# Mutating a minibinder against a helical surface of GrpE

The helical site on the nucleotide exchange factor GrpE from Xanthomonadaceae mixes aliphatic and aromatic side chains with charged and polar ones. A binder must cover the nonpolar surface without stripping water from polar groups that it cannot pair.

Target sequence: MTQPPAAVTPAVVDLAVDAWKLARLFERVVARLDAGEQGRYVNQARFLLRRIDATLEAAGARLVSIEGQVFEPGQAATPLNLADFDADTPLVVAQMLEPIVMGREGVLRMGTMLLQPRPQGASP

Starting minibinder, 71 residues: SLSPEEQAIAAFAENVLSLYEEFEDEIKLFDENGNPVSIKEFKKLLKKDLLKYVKVYMKNLKDFLEKQLAQ

Co-folded model of the target and the binder:
């Protein structure tokens, strides 16, 4: 029985997380452009993220973002600002600061995130 | 031939370097000691030690993008 290559090393994971952060930073820079130009550059940032994902998948891992999801305590990402909110406030993931790194056997690295109150009119 | 780890690192280097082409004349490159280098010299450094200089490049790019947000 042939095992897949074990290319998922700390160095590869660190590079992937850093590259993901760069792609997100690039998206923020592009967001300052006129709306007509944003589409081209946003697509370039998304393309970079897809290539990062493809490179990691070949190595046996994947990056996961739960940005926009309803906050649940069992998620594999640590909220940095949870204490800012009352316990009964419905929350969503406003921003992923670091992605969740998933291997074939489970979570390799917890993500980090910021929460916000659920916007009015959003689905639960 | 490259190990699976080295192949992954090279692929990440290629992916991140594609952003340089979008900002070619605006990105200033520096070596690990902070000395300015041309893109031609930086590519030679990459061939010498891929992991080290991918990290240096990613820091250069991060610094450039943060400056763009500050303007």
């Amino acid at each position: 029985m042939t095992q897949p290559p074990a290319a998922v090393t700390p160095a590869v994971v660190d590079l992937a997380v850093d590259a993901w952060k760069l792609a997100r930073l690039f998206e923020r820079v592009v967001a300052r452009l006129d709306a007509g130009e944003q589409g081209r550059y946003v697509n370039q940032a998304r393309f970079l993220l897809r290539r990062i994902d493809a490179t990691l998948e070949a190595a046996g891992a994947r990056l996961v973002s739960i940005e926009g999801q309803v906050f649940e305590p069992g998620q594999a990402a640590t909220p940095l600002n949870l204490a800012d909110f009352d316990a009964d406030t419905p929350l969503v993931v406003a921003q992923m600061l670091e992605p969740i790194v998933m291997g074939r056997e489970g979570v390799l690295r917890m993500g980090t995130m910021l929460l916000q109150p659920r916007p009015q009119g959003a689905s639960p | 031939s490259l190990s699976p780890e080295e192949q992954a690192i090279a692929a990440f280097a290629e992916n991140v370097l594609s952003l340089y082409e979008e900002f070619e004349d605006e990105i200033k490159l520096f070596d690990e000691n902070g000395n300015p280098v041309s893109i031609k010299e930086f590519k030679k450094l990459l061939k010498k030690d891929l992991l080290k200089y991918v990290k240096v490049y990613m820091k250069n790019l991060k610094d450039f993008l943060e400056k763009q947000l500050a303007q």

All structures here are predicted, and every judgement of binding is computed from them rather than measured. The binder initially meets GrpE mainly through helices 1 and 3. Each candidate is built on and compared with the reference, the best design up to that point.

## I9Y + E22D

Checked in silico, I9Y + E22D looks like a large downgrade. In the reference, binder Ile9 rests on target Leu15, and binder Glu22 hydrogen-bonds to target Gln44. The candidate has no reliable pose, so crowding by tyrosine and the shorter reach of aspartate are only possible causes.

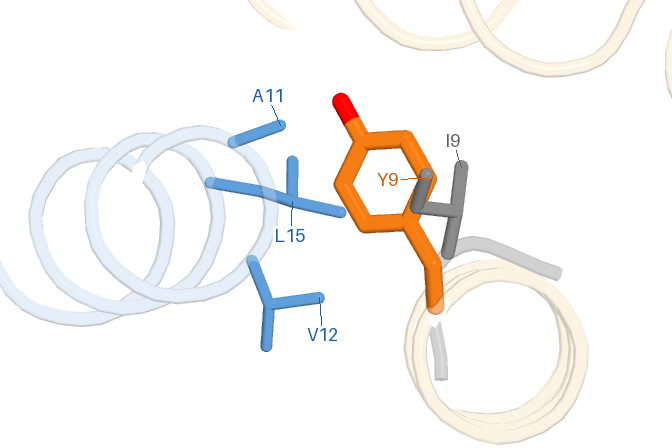
I9Y near target Ala11, Val12 and Leu15, with the old side chain gray, the new one orange and target residues blue. Dashes in these pictures mark polar contacts in a single prediction; the text counts only contacts that most of the models share.

## F12A + L19W

The binder is changed by F12A + L19W, and severe impairment of predicted binding follows. Binder Phe12 ordinarily contacts target Leu15, Ala16, Ile52, Thr55 and Leu56, while binder Leu19 meets target Phe26 and Leu48. No dependable complex emerges; alanine may leave a cavity, and tryptophan may overfill its site.

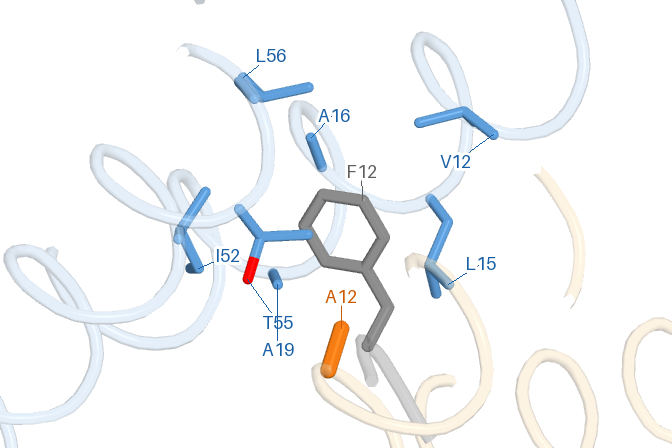
F12A among target Leu15, Ala16, Ile52, Thr55 and Leu56.

## I9V + N15Q + L19A + E66K

Carrying I9V + N15Q + L19A + E66K, the binder is impaired in modelled binding. Two nonpolar contact residues shrink, the amide that hydrogen-bonds to target Arg51 gains a longer stem, and a charge near target Leu25 reverses. Lost packing is plausible, but the pose is uncertain.

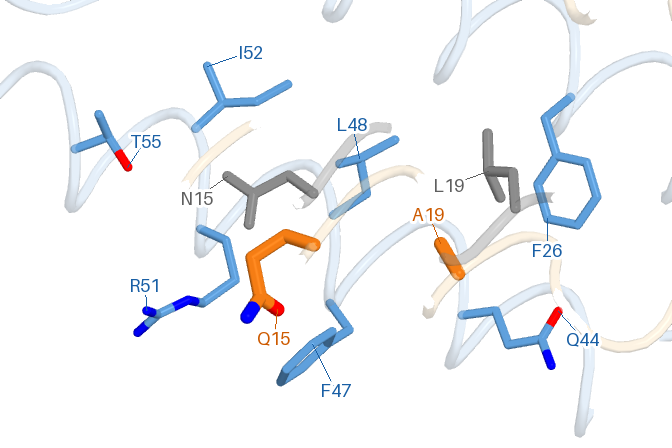
N15Q and L19A near target Phe26, Leu48 and Arg51.

## F12W + V16F + L19F + L69M

As I read the prediction, F12W + V16F + L19F + L69M is a heavy loss for binding. Three helix 1 side chains grow, including Val16, which only grazes target Ala19, Leu22 and Leu48, and methionine replaces a leucine lying on target Leu25, Arg28 and Val29. The rings may hold the helices apart, though no trustworthy pose shows this.

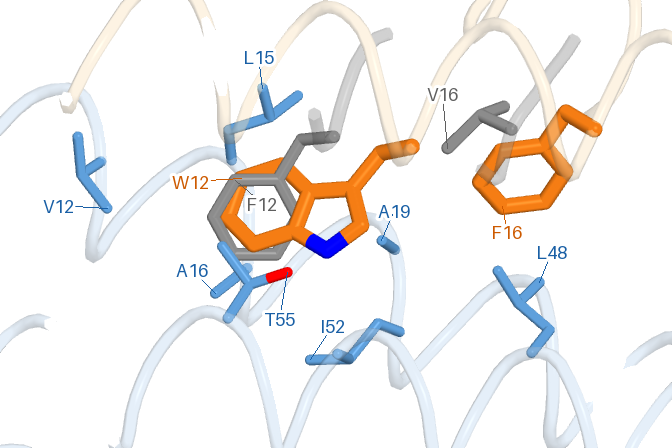
F12W and V16F near target Leu15, Ala19, Leu48 and Ile52.

## E22Y

With E22Y swapped in, the design ends up a stronger predicted binder. This helix 1 position gives up its hydrogen bond to target Gln44 but still lies against that residue and now reaches target Tyr41. The ring's broader surface probably outweighs the lost bond. This candidate becomes the reference.

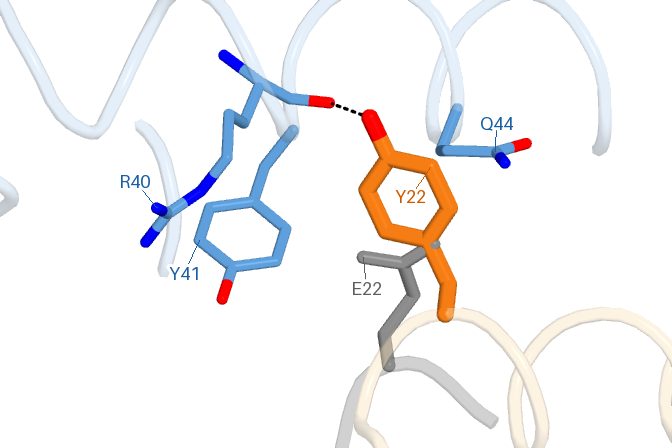
E22Y beside target Arg40, Tyr41 and Gln44.

## L51E

Assessed computationally, L51E looks like a downgrade. Leu51 on binder helix 3 covers target Leu15, whereas glutamate only brushes target Ala11. A contact gained between binder Ala11 and target Thr55 apparently fails to repay the lost nonpolar packing.

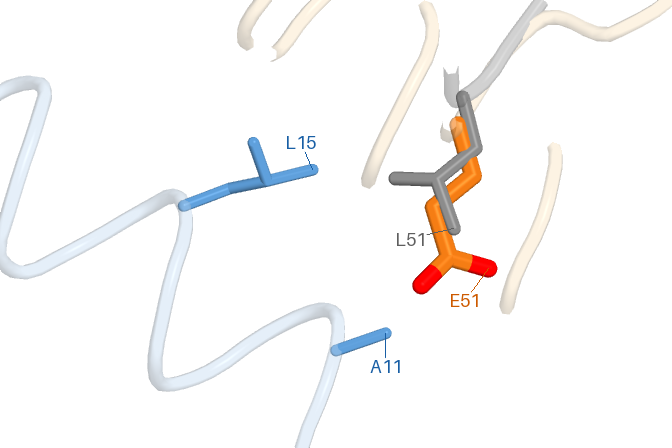
L51E beside target Ala11 and Leu15.

## L51P

The mutation L51P is made, and the computed consequence is impaired binding. The contact with target Leu15 again disappears, and proline finds no lasting partner. It may also disturb the helix, but losing leucine's packing would account for both single mutations here.

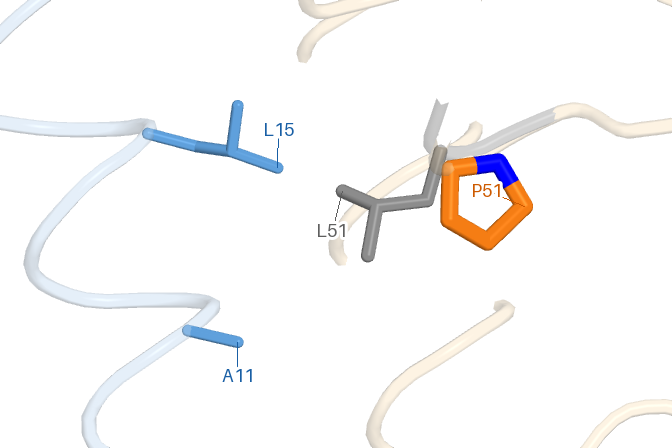
L51P beside target Ala11 and Leu15.

## S18P + Y20F + Y22E + I27V

With S18P + Y20F + Y22E + I27V, the candidate is expected to bind far less well than the reference. Of these binder residues, only Tyr22 has steady target partners, Tyr41 and Gln44. Its reversion undoes the earlier gain, and proline within helix 1 may add backbone strain, although the complex cannot be placed with confidence.

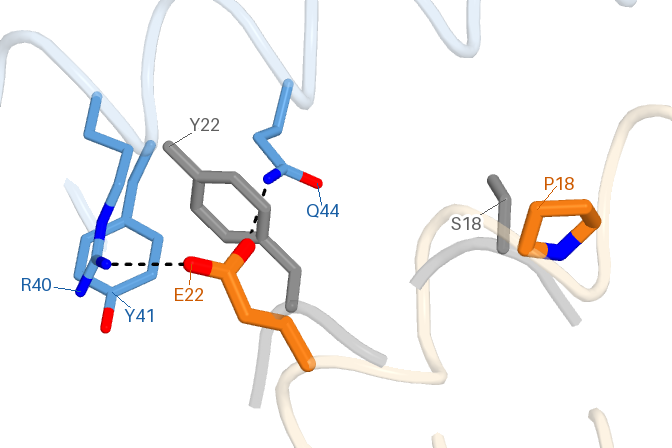
Y22E and S18P with target Arg40, Tyr41 and Gln44.

## K28E

I take K28E to be a non-event for predicted binding. This binder loop position makes no persistent target contact with either charge, which probably explains the tolerance. Binder Asn15 gains a hydrogen bond to the backbone of target Arg51, but the reference stays unchanged.

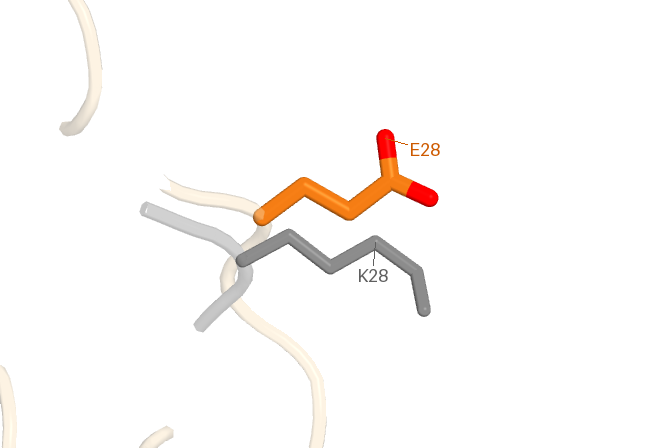
K28E, with no target residue near enough to draw.

## E5V + L19M + L51E + L65M

Introducing E5V + L19M + L51E + L65M leaves a much weaker binder in the model, without a credible pose. Valine cannot reproduce the side-chain hydrogen bond of binder Glu5 to target Thr9, and both binder leucines touching target Phe26 become more flexible methionines. L51E is unfavorable alone; the shares of the others are unresolved.

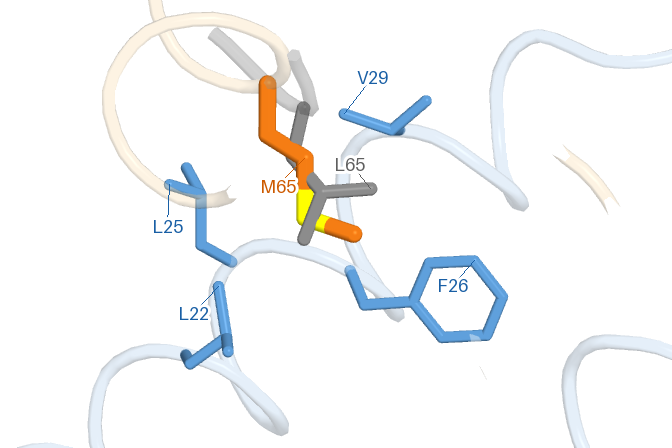
L65M among target Leu22, Leu25, Phe26 and Val29.

## K62R + E66A

In silico, K62R + E66A appears to be a step down. Arginine, like the lysine before it, only skims target Leu22 and Leu25, adding a faint contact with target Asp18. Alanine loses most of the packing that binder Glu66 makes on target Leu25, a possible cause, even though binder Ala11 gains contact with target Thr55.

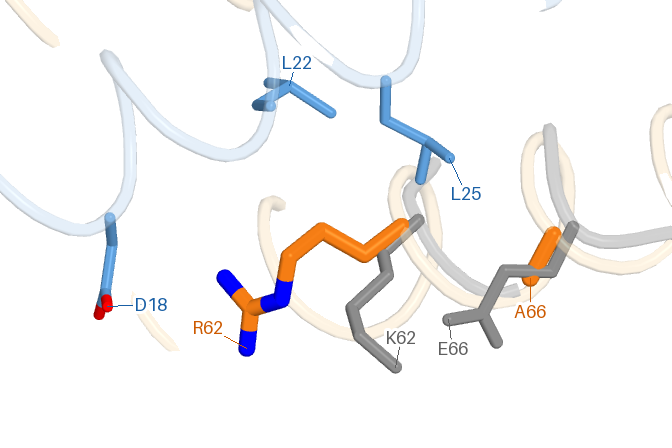
K62R and E66A near target Asp18, Leu22 and Leu25.

## I9V + L51F + K62R + L65D

The binder receives I9V + L51F + K62R + L65D, and a steep fall in predicted binding follows. Binder Leu65 normally sits against target Leu25, Phe26 and Val29, where burying a carboxylate should be costly. Two contacts with target Leu15 are also mutated, however, and no firm pose separates the effects.

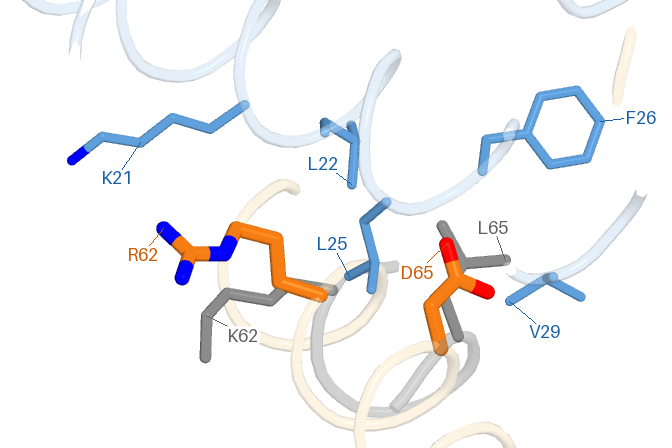
L65D and K62R, overlaid on the earlier design's pose, near target Leu22, Leu25, Phe26 and Val29.

## F12L + L51E + K62M + L65M

Bearing F12L + L51E + K62M + L65M, the binder improves on the reference in computed binding. Binder Leu12 keeps target Ala16, Ile52 and Thr55, exchanging target Leu56 for Leu15. Binder Met62 settles onto target Leu22 and Leu25, and binder Met65 adds target Leu22 to that position's partners. Binder Val16 and Leu19 also engage target Leu22, while binder Gln68 leaves target Val29.

Fuller burial of target Leu22 is a reasonable explanation, though no single mutation can be credited. Binder Glu51 still scarcely reaches target Ala11 and may be a passenger. All four mutations are carried forward.

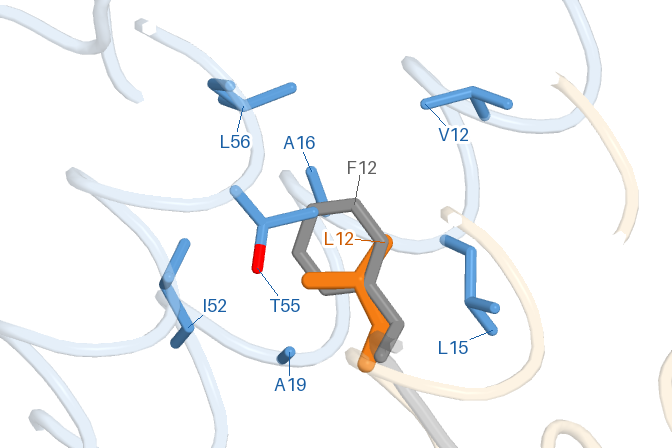
F12L among target Leu15, Ala16, Ile52, Thr55 and Leu56.

## F23L + L50P

On my reading, F23L + L50P is a gain for modelled binding. Binder Leu23 retains the contact with target Phe26, and position 50 on helix 3 has no steady partner before or after. Binder Ser18 gains a hydrogen bond to target Arg51 as binder Asn15 loses one, and binder Gln68 regains target Val29. Contacts at the mutated positions do not explain the improvement. Both mutations enter the reference.

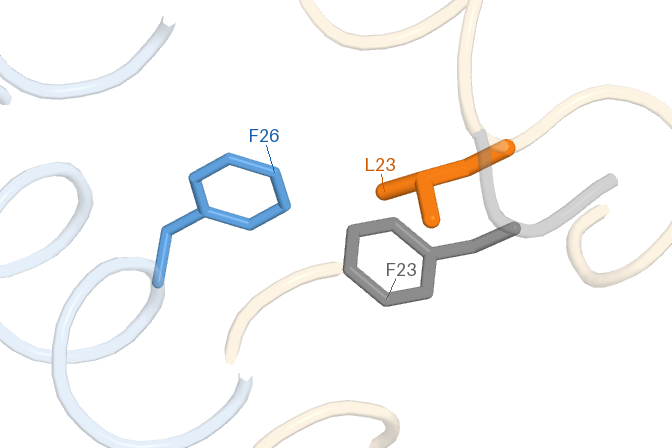
F23L beside target Phe26.

## P4V + L12I + V54L + A70L

Substituting P4V + L12I + V54L + A70L yields a far weaker predicted binder. Binder positions 4, 54 and 70 keep their partners, but Ile12 holds only target Ala16, losing Leu15, Ile52 and Thr55. The hydrogen bond to target Arg51 also shifts back from binder Ser18 to Asn15. Isoleucine branches nearer the backbone than leucine and may fit this pocket poorly, though its effect is not isolated.

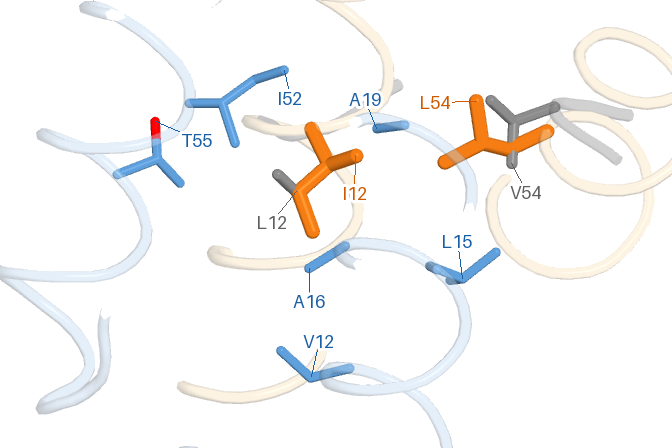
L12I and V54L near target Leu15, Ala16, Ile52 and Thr55.

## L12A + M58Y + L69Y + A70P

Evaluated by computation, L12A + M58Y + L69Y + A70P looks like a major downgrade. Binder Leu12 is truncated, while tyrosines replace Met58, which spans target Leu15, Asp18, Ala19 and Leu22, and binder Leu69, which spans target Leu25, Arg28, Val29 and Arg32. Without a reliable pose, a cavity, crowding and a proline-distorted helix end all remain possible.

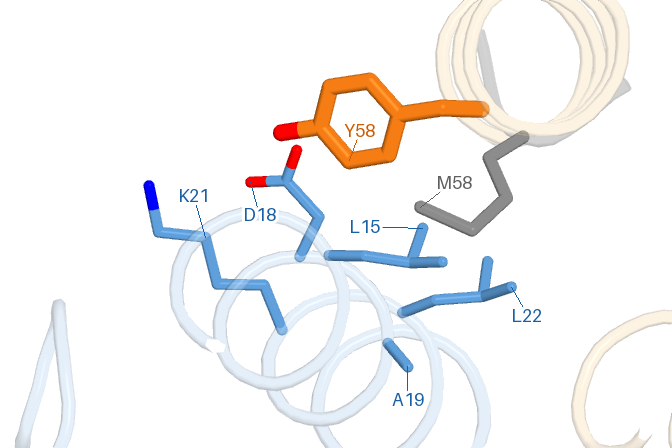
M58Y, overlaid on the earlier design's pose, near target Leu15, Asp18, Ala19 and Leu22.

## What the predictions favor

The best design carries F12L + E22Y + F23L + L50P + L51E + K62M + L65M. Its interface is modelled with confidence, and its predicted binding is far better than that of the start.

Final sequence: SLSPEEQAIAALAENVLSLYEYLEDEIKLFDENGNPVSIKEFKKLLKKDPEKYVKVYMKNLMDFMEKQLAQ

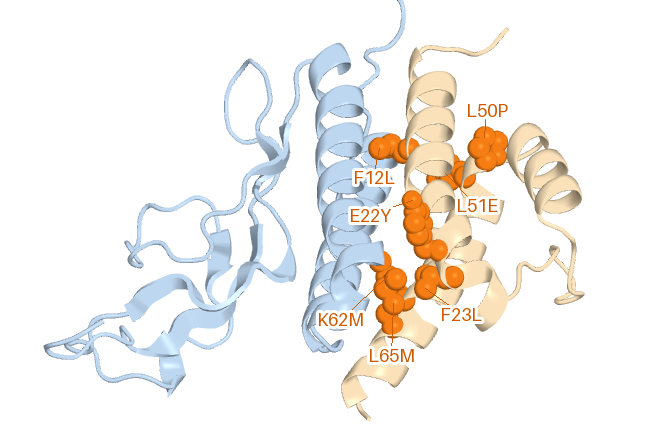
The final complex, with the target pale blue, the binder pale orange and side chains that differ from the start as orange spheres.

The predictions favor a continuous face of medium-sized nonpolar side chains. On binder helix 1, Leu12 fits among target Leu15, Ala16, Ile52 and Thr55, while binder Val16, Leu19 and Leu23 together cover target Leu22, Phe26 and Leu48. On helix 3, Met58, Leu61, Met62 and Met65 converge on target Leu22, and binder Leu69 extends the cover over target Leu25 and Val29.

At the margins, they favor binder Tyr22 against target Tyr41 and Gln44, with a hydrogen bond to the latter in the final model. Polar binder residues complete the rim: Glu5 pairs with target Thr9, and binder Asn15 and Ser18 with target Arg51.

Candidates fare poorly with alanine, isoleucine or tryptophan at binder position 12, several enlarged core side chains, aspartate at 65 or proline at 18, although each warning rests on combined mutations. Replacing binder Leu51 alone with glutamate or proline also lowers predicted binding, so a mutation's presence in the best design does not establish its value.